# Side-chain substitutions in a nanobody against a carboxylesterase

The target is pimeloyl-ACP methyl ester carboxylesterase from Bacillota.

Target sequence: MSGGGTSSPVLDFKSLYSLLSDDYKIVVVEKFGYGFSDVVDKERSIDSILEDSRTALTKAGVVGPYVLCPHSMSGIEALYWKQKYPEEVEAIIGLDMAVPEAYEDYKINIPMLKISQFAARVGITRILPGISESEAIKNGTLSDLDKELYRAIFYEKTATTTMLNEVSAIKENAKIVHNNGVPQFPMLLFVSNGIGTGWEEKLWIEYQSSYIENVENVKFINLDFPHYVHDYEYRKISEEIKAFLTKIHNSNKSIW

Starting nanobody, numbered sequentially rather than by an antibody scheme: EVQLVESGGGLVQPGGSLTLSCAASGFTFRNSLMAWYRQAPGKKRELVAYIIIFDLTNYMDSVKGRFTISRDNAKNSVYLQMNSLRAEDTAVYYCAKTTPRSRRRGTDDGVYWGQGTLVTVSS

The two are predicted to dock like this:
Amino acid sequence: MSGGGTSSPVLDFKSLYSLLSDDYKIVVVEKFGYGFSDVVDKERSIDSILEDSRTALTKAGVVGPYVLCPHSMSGIEALYWKQKYPEEVEAIIGLDMAVPEAYEDYKINIPMLKISQFAARVGITRILPGISESEAIKNGTLSDLDKELYRAIFYEKTATTTMLNEVSAIKENAKIVHNNGVPQFPMLLFVSNGIGTGWEEKLWIEYQSSYIENVENVKFINLDFPHYVHDYEYRKISEEIKAFLTKIHNSNKSIW
Amino acid sequence: EVQLVESGGGLVQPGGSLTLSCAASGFTFRNSLMAWYRQAPGKKRELVAYIIIFDLTNYMDSVKGRFTISRDNAKNSVYLQMNSLRAEDTAVYYCAKTTPRSRRRGTDDGVYWGQGTLVTVSS
């Protein structure tokens, strides 16, 4: 599950999920306005976002319970999924995921988002040096063909109307998720050094600390890398994911 | 019930050292934001240092390099090592369980306080 700035979720996560695909069924959800999915101009309430994802999985014949792997803003969506349909979500593996309190005082610069959207649609972004060089391109394991495809998707799918509508709704969506409380279930959380989050670096980590204060079944791993940690530490993250999933499945068999 | 009990305050000469301790109970200590605040006579209470997960720390500028915050999760305790003490460090020192909101906004909302321990730096 990708955050609001990731133009191609399938390509952005490829370095990580390529290490997991031999052992697990991997499903990458491309929401409206992302990757190869259509751009739509509709409200992005937390219920609408959740229903789109659940409908996509149902149409693909993918049956739960799921292990959700959110990055950044999609952490809000994953937590809401656990809150609303607790039997559908077995665990969360957070890739530097946002928590609800982080958005409480968040200030959305709508005029700047509209300027960025205009620049992307008229092609101004194509003349800016290095603007299409994602962390997945720089630091991941993408082939040269996949890198060029990601750059092409970036120019088409940067600042889509759907993405802007999601950013515009994030404060209200996070408030709903916050008011529902912190769910008790297995979590594995990878925490960045806070660089590239849009928050003050230590403040980002402080929100993570505060959110899990009373969560009993959580593992934290600090990765001294910027926000897209899965594009740097995809090997270490894959190893920790495998160990975590093995522990969950063995623990469940031993309890009964 | 959240309880914070400070100890280790006292009278010390300039250039001296003190270690403050805070014993915590009534909450999950290991993941909490813990802080030391101080209040000098006639001044507002100010944040001195804090510690978060992964033992990441921060300090006010005037105490950087002289004070060290640490914690022991096995003892549910937080410490403030104060070195090279100055007269302006004279204050009542408070252990606190704080929040990101309180730190960011400069408010006391959701903060739990100890009773305080007096530190006097005088020749």

All structures and effects here are computed rather than measured, with each verdict resting on how a model rates the predicted interface.

## 1. I52Y, F54Y and N58I

In the binder's CDR2, Ile52 rests on target Ile205 and Glu206, while Asn58 only grazes target Lys202. Binder Phe54 covers a largely nonpolar target patch formed by Val191, Ile205, Phe220, Ile221 and Asn222.

The mutant scores far below the starting design, which remains the incumbent. No reliable binding geometry emerges. A ring may be too bulky at position 52, or a hydroxyl costly to bury at 54, but the effects cannot be separated.

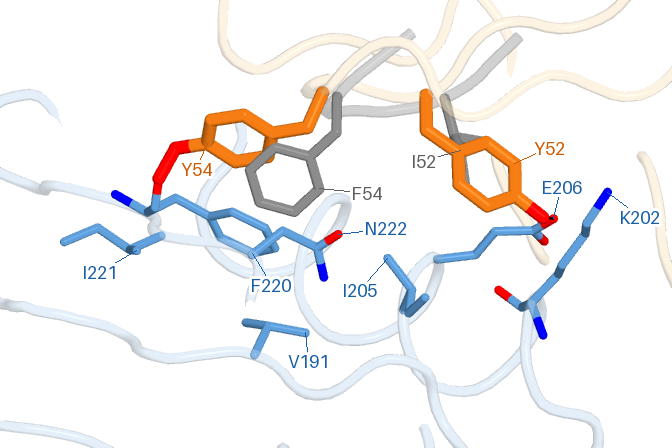
F54Y and I52Y near target Ile205, Glu206 and Phe220, with old side chains gray, new ones orange and target residues blue. Dashes in these pictures mark polar contacts in a single prediction; the text follows the consensus of the predictions, so the two can differ.

## 2. N31K, L33Y and R103N

Asn31 in CDR1 touches target Ile212 and makes a backbone hydrogen bond to target Ser209. Binder Leu33 and Arg103 both lie against target Glu206, the arginine forming a salt bridge.

This combination is predicted to be severely damaging, and the nanobody cannot be placed with confidence. Crowding the glutamate with a ring while removing its charge partner is one plausible cause.

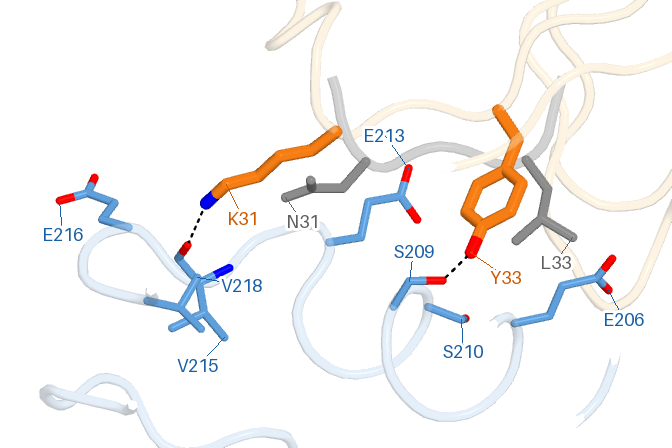
N31K and L33Y beside target Glu206, Ser209 and Glu213.

## 3. L33T, I53P and F54L

Binder Leu33 offers target Glu206 only a hydrocarbon surface. In CDR2, Ile53 meets target Ser209 and Phe220, and Phe54 spans the nonpolar patch.

The mutant ranks higher and becomes the incumbent, carrying all three substitutions forward. Thr33 keeps the contact with target Glu206 and adds a hydrogen bond. Pro53 retains only target Ser209, and Leu54 only target Ile205 and Asn222, while binder Leu56 gains target Glu201 and Lys202. A hydroxyl suited to the carboxylate may outweigh the reduced cover of the patch, although no substitution is tested alone.

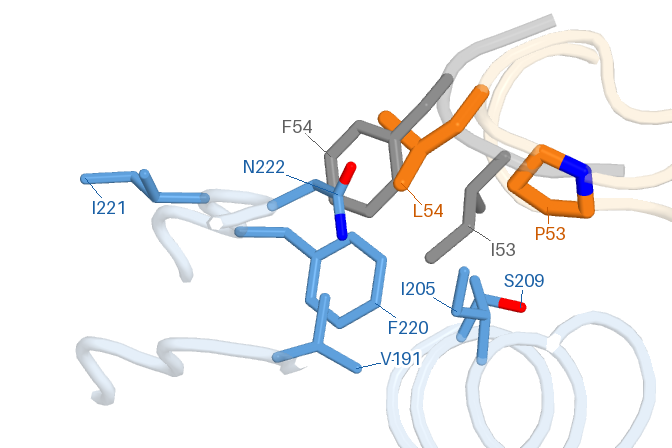
F54L and I53P with target Ile205, Ser209, Phe220 and Asn222.

## 4. I52L

In the incumbent, Ile52 sits against Lys202, Ile205 and Glu206 on a target helix. Leucine has the same volume but branches one carbon farther from the backbone.

The substitution is predicted to be damaging and is dropped. Leu52 reaches only target Glu206, and nearby binder Leu54 and Leu56 also lose contacts. Shape, beyond hydrophobicity alone, appears to govern the fit here.

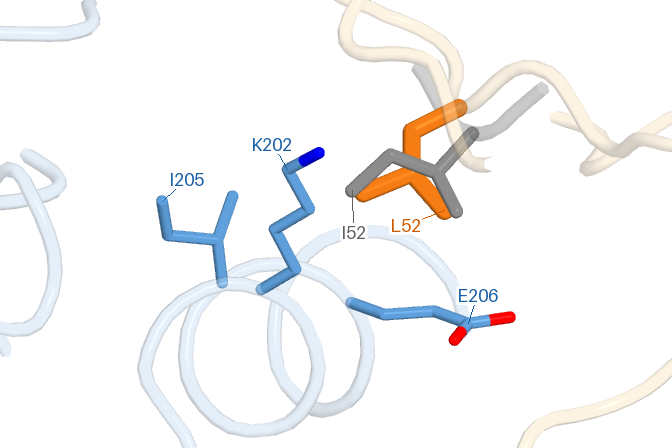
I52L against target Lys202, Ile205 and Glu206.

## 5. P100K

Pro100 in CDR3 nestles against target Glu206 and Tyr207. Lysine replaces its compact ring with a long, flexible cation.

The result falls far below the incumbent, with no dependable model of the complex. Acidic target residues are close by, but any attraction to them seems not to compensate for losing proline's fit or its restraint on the loop.

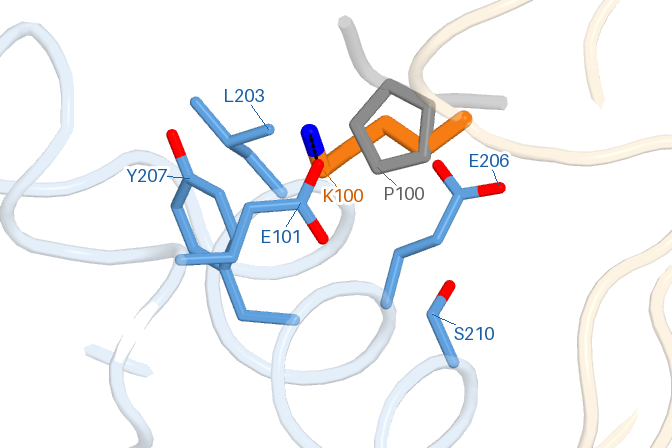
P100K among target Glu101, Glu206, Tyr207 and Ser210.

## 6. S32N, P100Y and R105H

Binder Ser32 hydrogen-bonds to target Glu213. In CDR3, Pro100 contacts target Glu206 and Tyr207, and Arg105 forms salt bridges with target Glu104 and Asp105.

This mutant ranks lower, so the incumbent stands. Asn32 bonds to the backbone of target Glu213, and Tyr100 lies against target Glu101 and Ser210, with a backbone hydrogen bond to Glu213. His105 finds no lasting partner, and binder Thr33 loses its hold on target Glu206. The cost probably reflects a shifted fit, the replacement of a cation by mostly neutral histidine, or both.

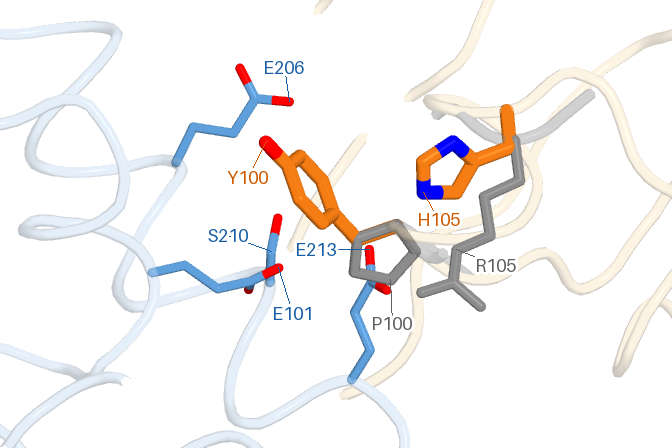
P100Y and R105H with target Glu101, Glu206, Ser210 and Glu213, the old binder laid onto the new pose.

## 7. S32D, L56N and R105L

These substitutions affect the hydrogen bond from Ser32 to target Glu213, the contact of Leu56 with target Glu201 and Lys202, and the pairing of Arg105 with target Glu104 and Asp105.

Together they score far below the incumbent and leave the binding mode unresolved. Adding an acid and removing a base probably makes the binder a poorer match for this carboxylate-rich surface, and lost nonpolar contact at 56 may contribute.

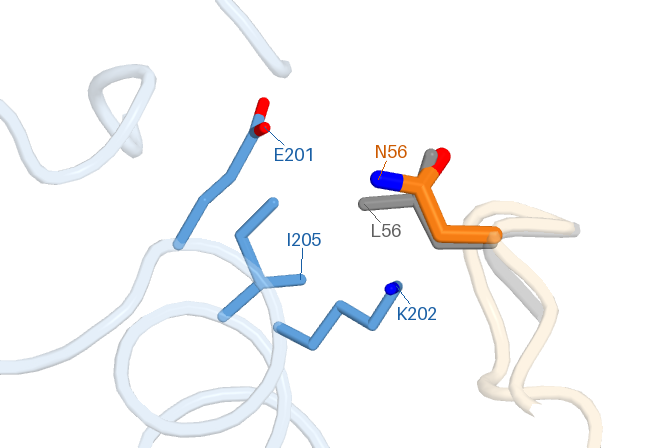
L56N near target Glu201, Lys202 and Ile205, with the mutant laid onto the earlier design's pose.

## 8. F27L, S32D and R101L

Binder Phe27 just brushes target Glu213, the hydrogen-bond partner of binder Ser32. Arg101 in CDR3 lies along target Glu104 and forms a salt bridge with it.

The predicted damage is large, and no trustworthy contacts can be read. The binder again becomes more negative opposite an acidic surface, which suggests an electrostatic penalty without identifying the substitution responsible.

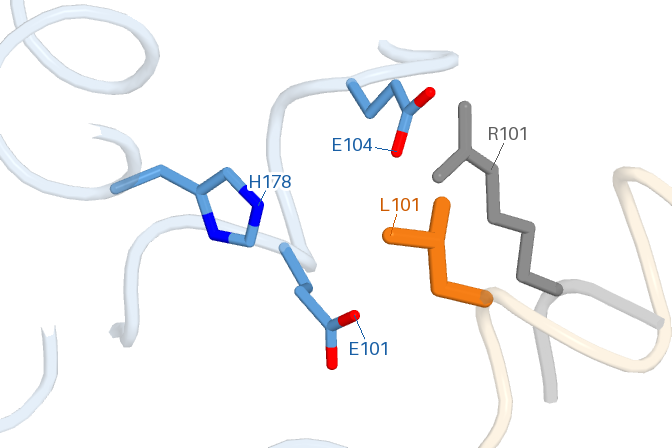
R101L with target Glu101, Glu104 and His178.

## 9. S32E

Here only binder Ser32 changes, exchanging the small side chain that bonds to target Glu213 for a longer, acidic one.

The mutant ranks far lower and has no convincing placement on the target. Repulsion between neighboring carboxylates is the likely reason, perhaps compounded by size. That reading also fits both mutants containing S32D, and the milder decline of the one containing neutral Asn32.

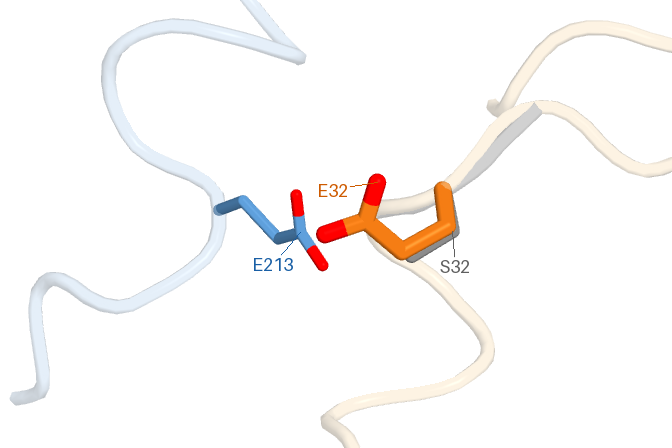
S32E beside target Glu213, with the mutant superposed on the earlier design's pose.

## 10. P53I

Pro53 in CDR2 touches only target Ser209. This substitution returns the position to its starting isoleucine.

The change is predicted to be advantageous, giving a new incumbent that retains L33T and F54L. Ile53 keeps target Ser209 and reaches target Phe220, although binder Ile52 and Leu54 slip off target Ile205. Nonpolar contact with the aromatic ring plausibly explains the gain, as might release from proline's backbone constraint. Mutant 3 may therefore have advanced despite I53P.

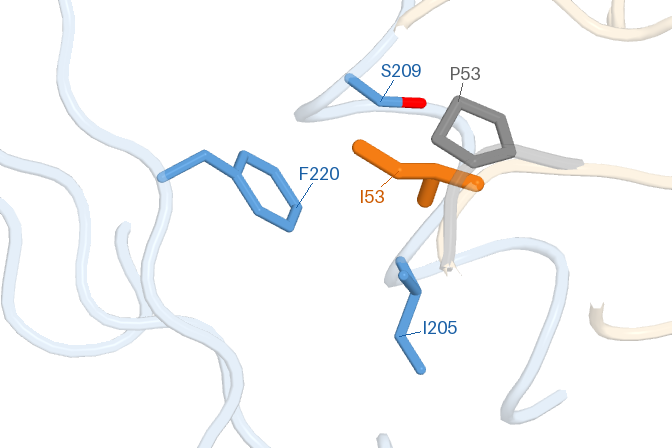
P53I with target Ile205, Ser209 and Phe220.

## 11. R103Y, R104L and R105Y

All three CDR3 arginines form salt bridges: Arg103 with target Glu206, Arg104 with target Glu101, Glu104 and Asp105, and Arg105 with the last two. Arg104 also hydrogen-bonds to target Tyr207.

Replacing them puts the mutant far below the incumbent, without a credible pose. Neither tyrosine nor leucine can balance a carboxylate's charge, so the arginines appear important at least as a group.

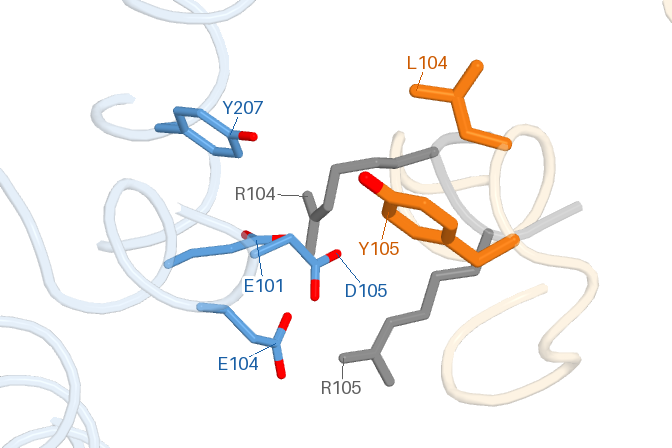
R104L and R105Y near target Glu101, Glu104, Asp105 and Tyr207, with the mutant overlaid on the earlier design's pose.

## 12. T33V, L54I and T57M

Binder Thr33 hydrogen-bonds to target Glu206. In CDR2, Leu54 touches target Asn222, and Thr57 makes a backbone hydrogen bond to target Lys202.

The set is predicted to be strongly damaging, and its contacts are uncertain. Valine resembles threonine in shape but lacks the hydroxyl, making the lost bond at 33 a reasonable suspect. Altered branching at 54 or extra length at 57 could also be responsible.

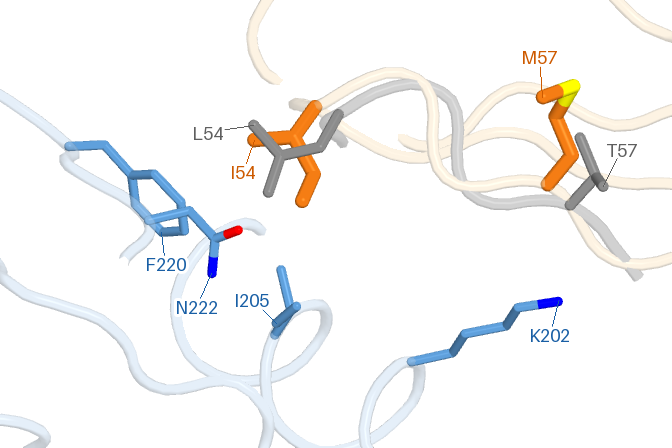
L54I and T57M with target Lys202, Ile205, Phe220 and Asn222.

## 13. N31W, K97Y and R103K

Binder Asn31 leans on target Glu213, which forms a salt bridge with binder Lys97. Arg103 in CDR3 pairs with target Glu206.

The incumbent stays, as this mutant scores far below it and yields no well-defined complex. Lysine preserves the charge at 103, so tryptophan's bulk or the lost charge at 97 may matter more, though arginine's longer reach could count too.

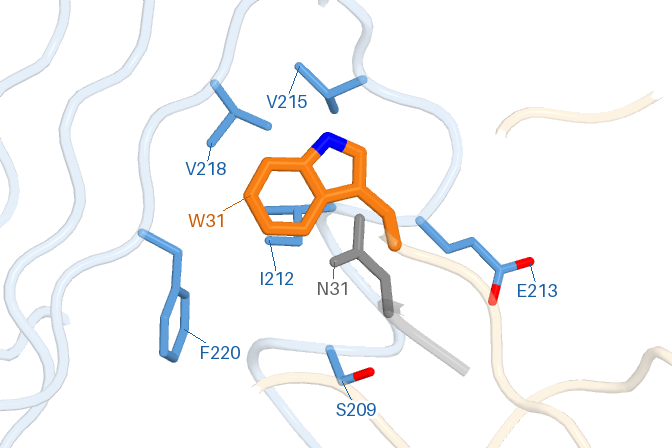
N31W among target Ser209, Ile212, Glu213 and Phe220.

## 14. T28I, L54F and L56I

Thr28 in CDR1 hydrogen-bonds to the backbone of target Glu213. Binder Leu54, which reverts here to phenylalanine, touches only target Asn222, and binder Leu56 only target Lys202.

The mutant scores above the incumbent and replaces it. Ile28 lies against target Asn214 and Glu216, Phe54 again spans the nonpolar patch, and Ile56 meets target Lys202 and Ile205. Binder Ile52 regains target Ile205 and binder Arg30 bonds to the backbone of target Glu216, while binder Ser32 loses its hydrogen bond. Fuller burial of the patch probably helps, but the credit belongs to the set.

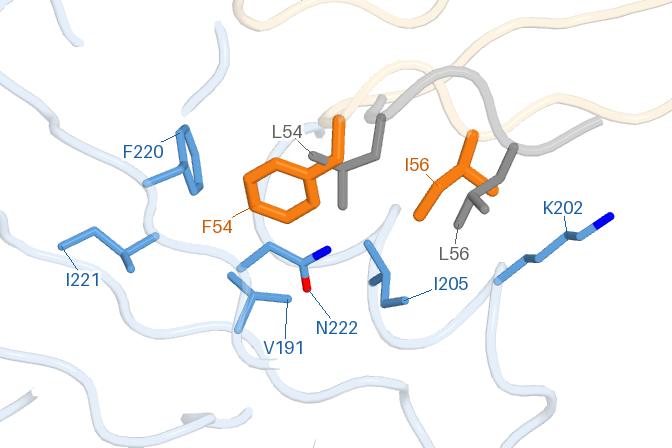
L54F and L56I against target Val191, Lys202, Ile205, Phe220 and Asn222.

## What the target wants from a binder

Mutant 14 is the best design overall. It differs from the start by T28I, L33T and L56I, ranks far higher, and has a confidently predicted interface.

Final sequence: EVQLVESGGGLVQPGGSLTLSCAASGFIFRNSTMAWYRQAPGKKRELVAYIIIFDITNYMDSVKGRFTISRDNAKNSVYLQMNSLRAEDTAVYYCAKTTPRSRRRGTDDGVYWGQGTLVTVSS

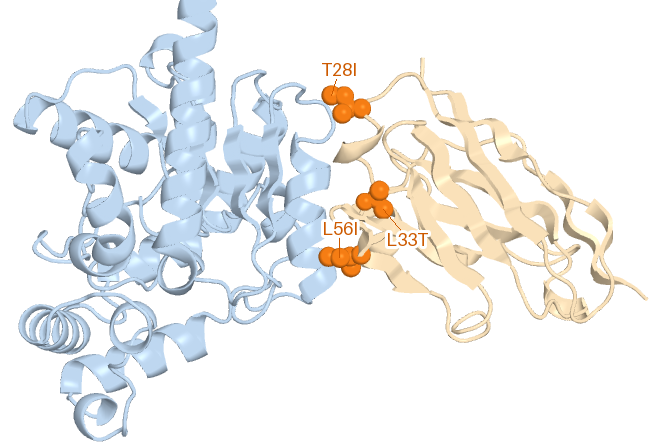
The final complex, with the target pale blue, the binder pale orange and side chains that differ from the start shown as orange spheres.

The predictions favor a nonpolar CDR2 over the target surface around Ile205 and Phe220. Isoleucine outranks leucine at binder position 52 and proline at 53 in single substitutions. Phe54 and Ile56, along with Ile28 in CDR1, are supported only in combination.

They also favor polar and cationic partners for the target's acids. Binder Thr33 and Arg103 engage target Glu206, and binder Lys97 pairs with target Glu213. Arg101, Arg104 and Arg105 in CDR3 face the target's Glu101, Glu104 and Asp105, with a compact proline preferred at binder position 100.

The clearest things to avoid are an acid at binder position 32, lysine at 100 and leucine at 52. Every mutant that removes a CDR3 positive charge also ranks lower, as does every one with a bulkier residue at 31 or 33, although these changes always come with other substitutions.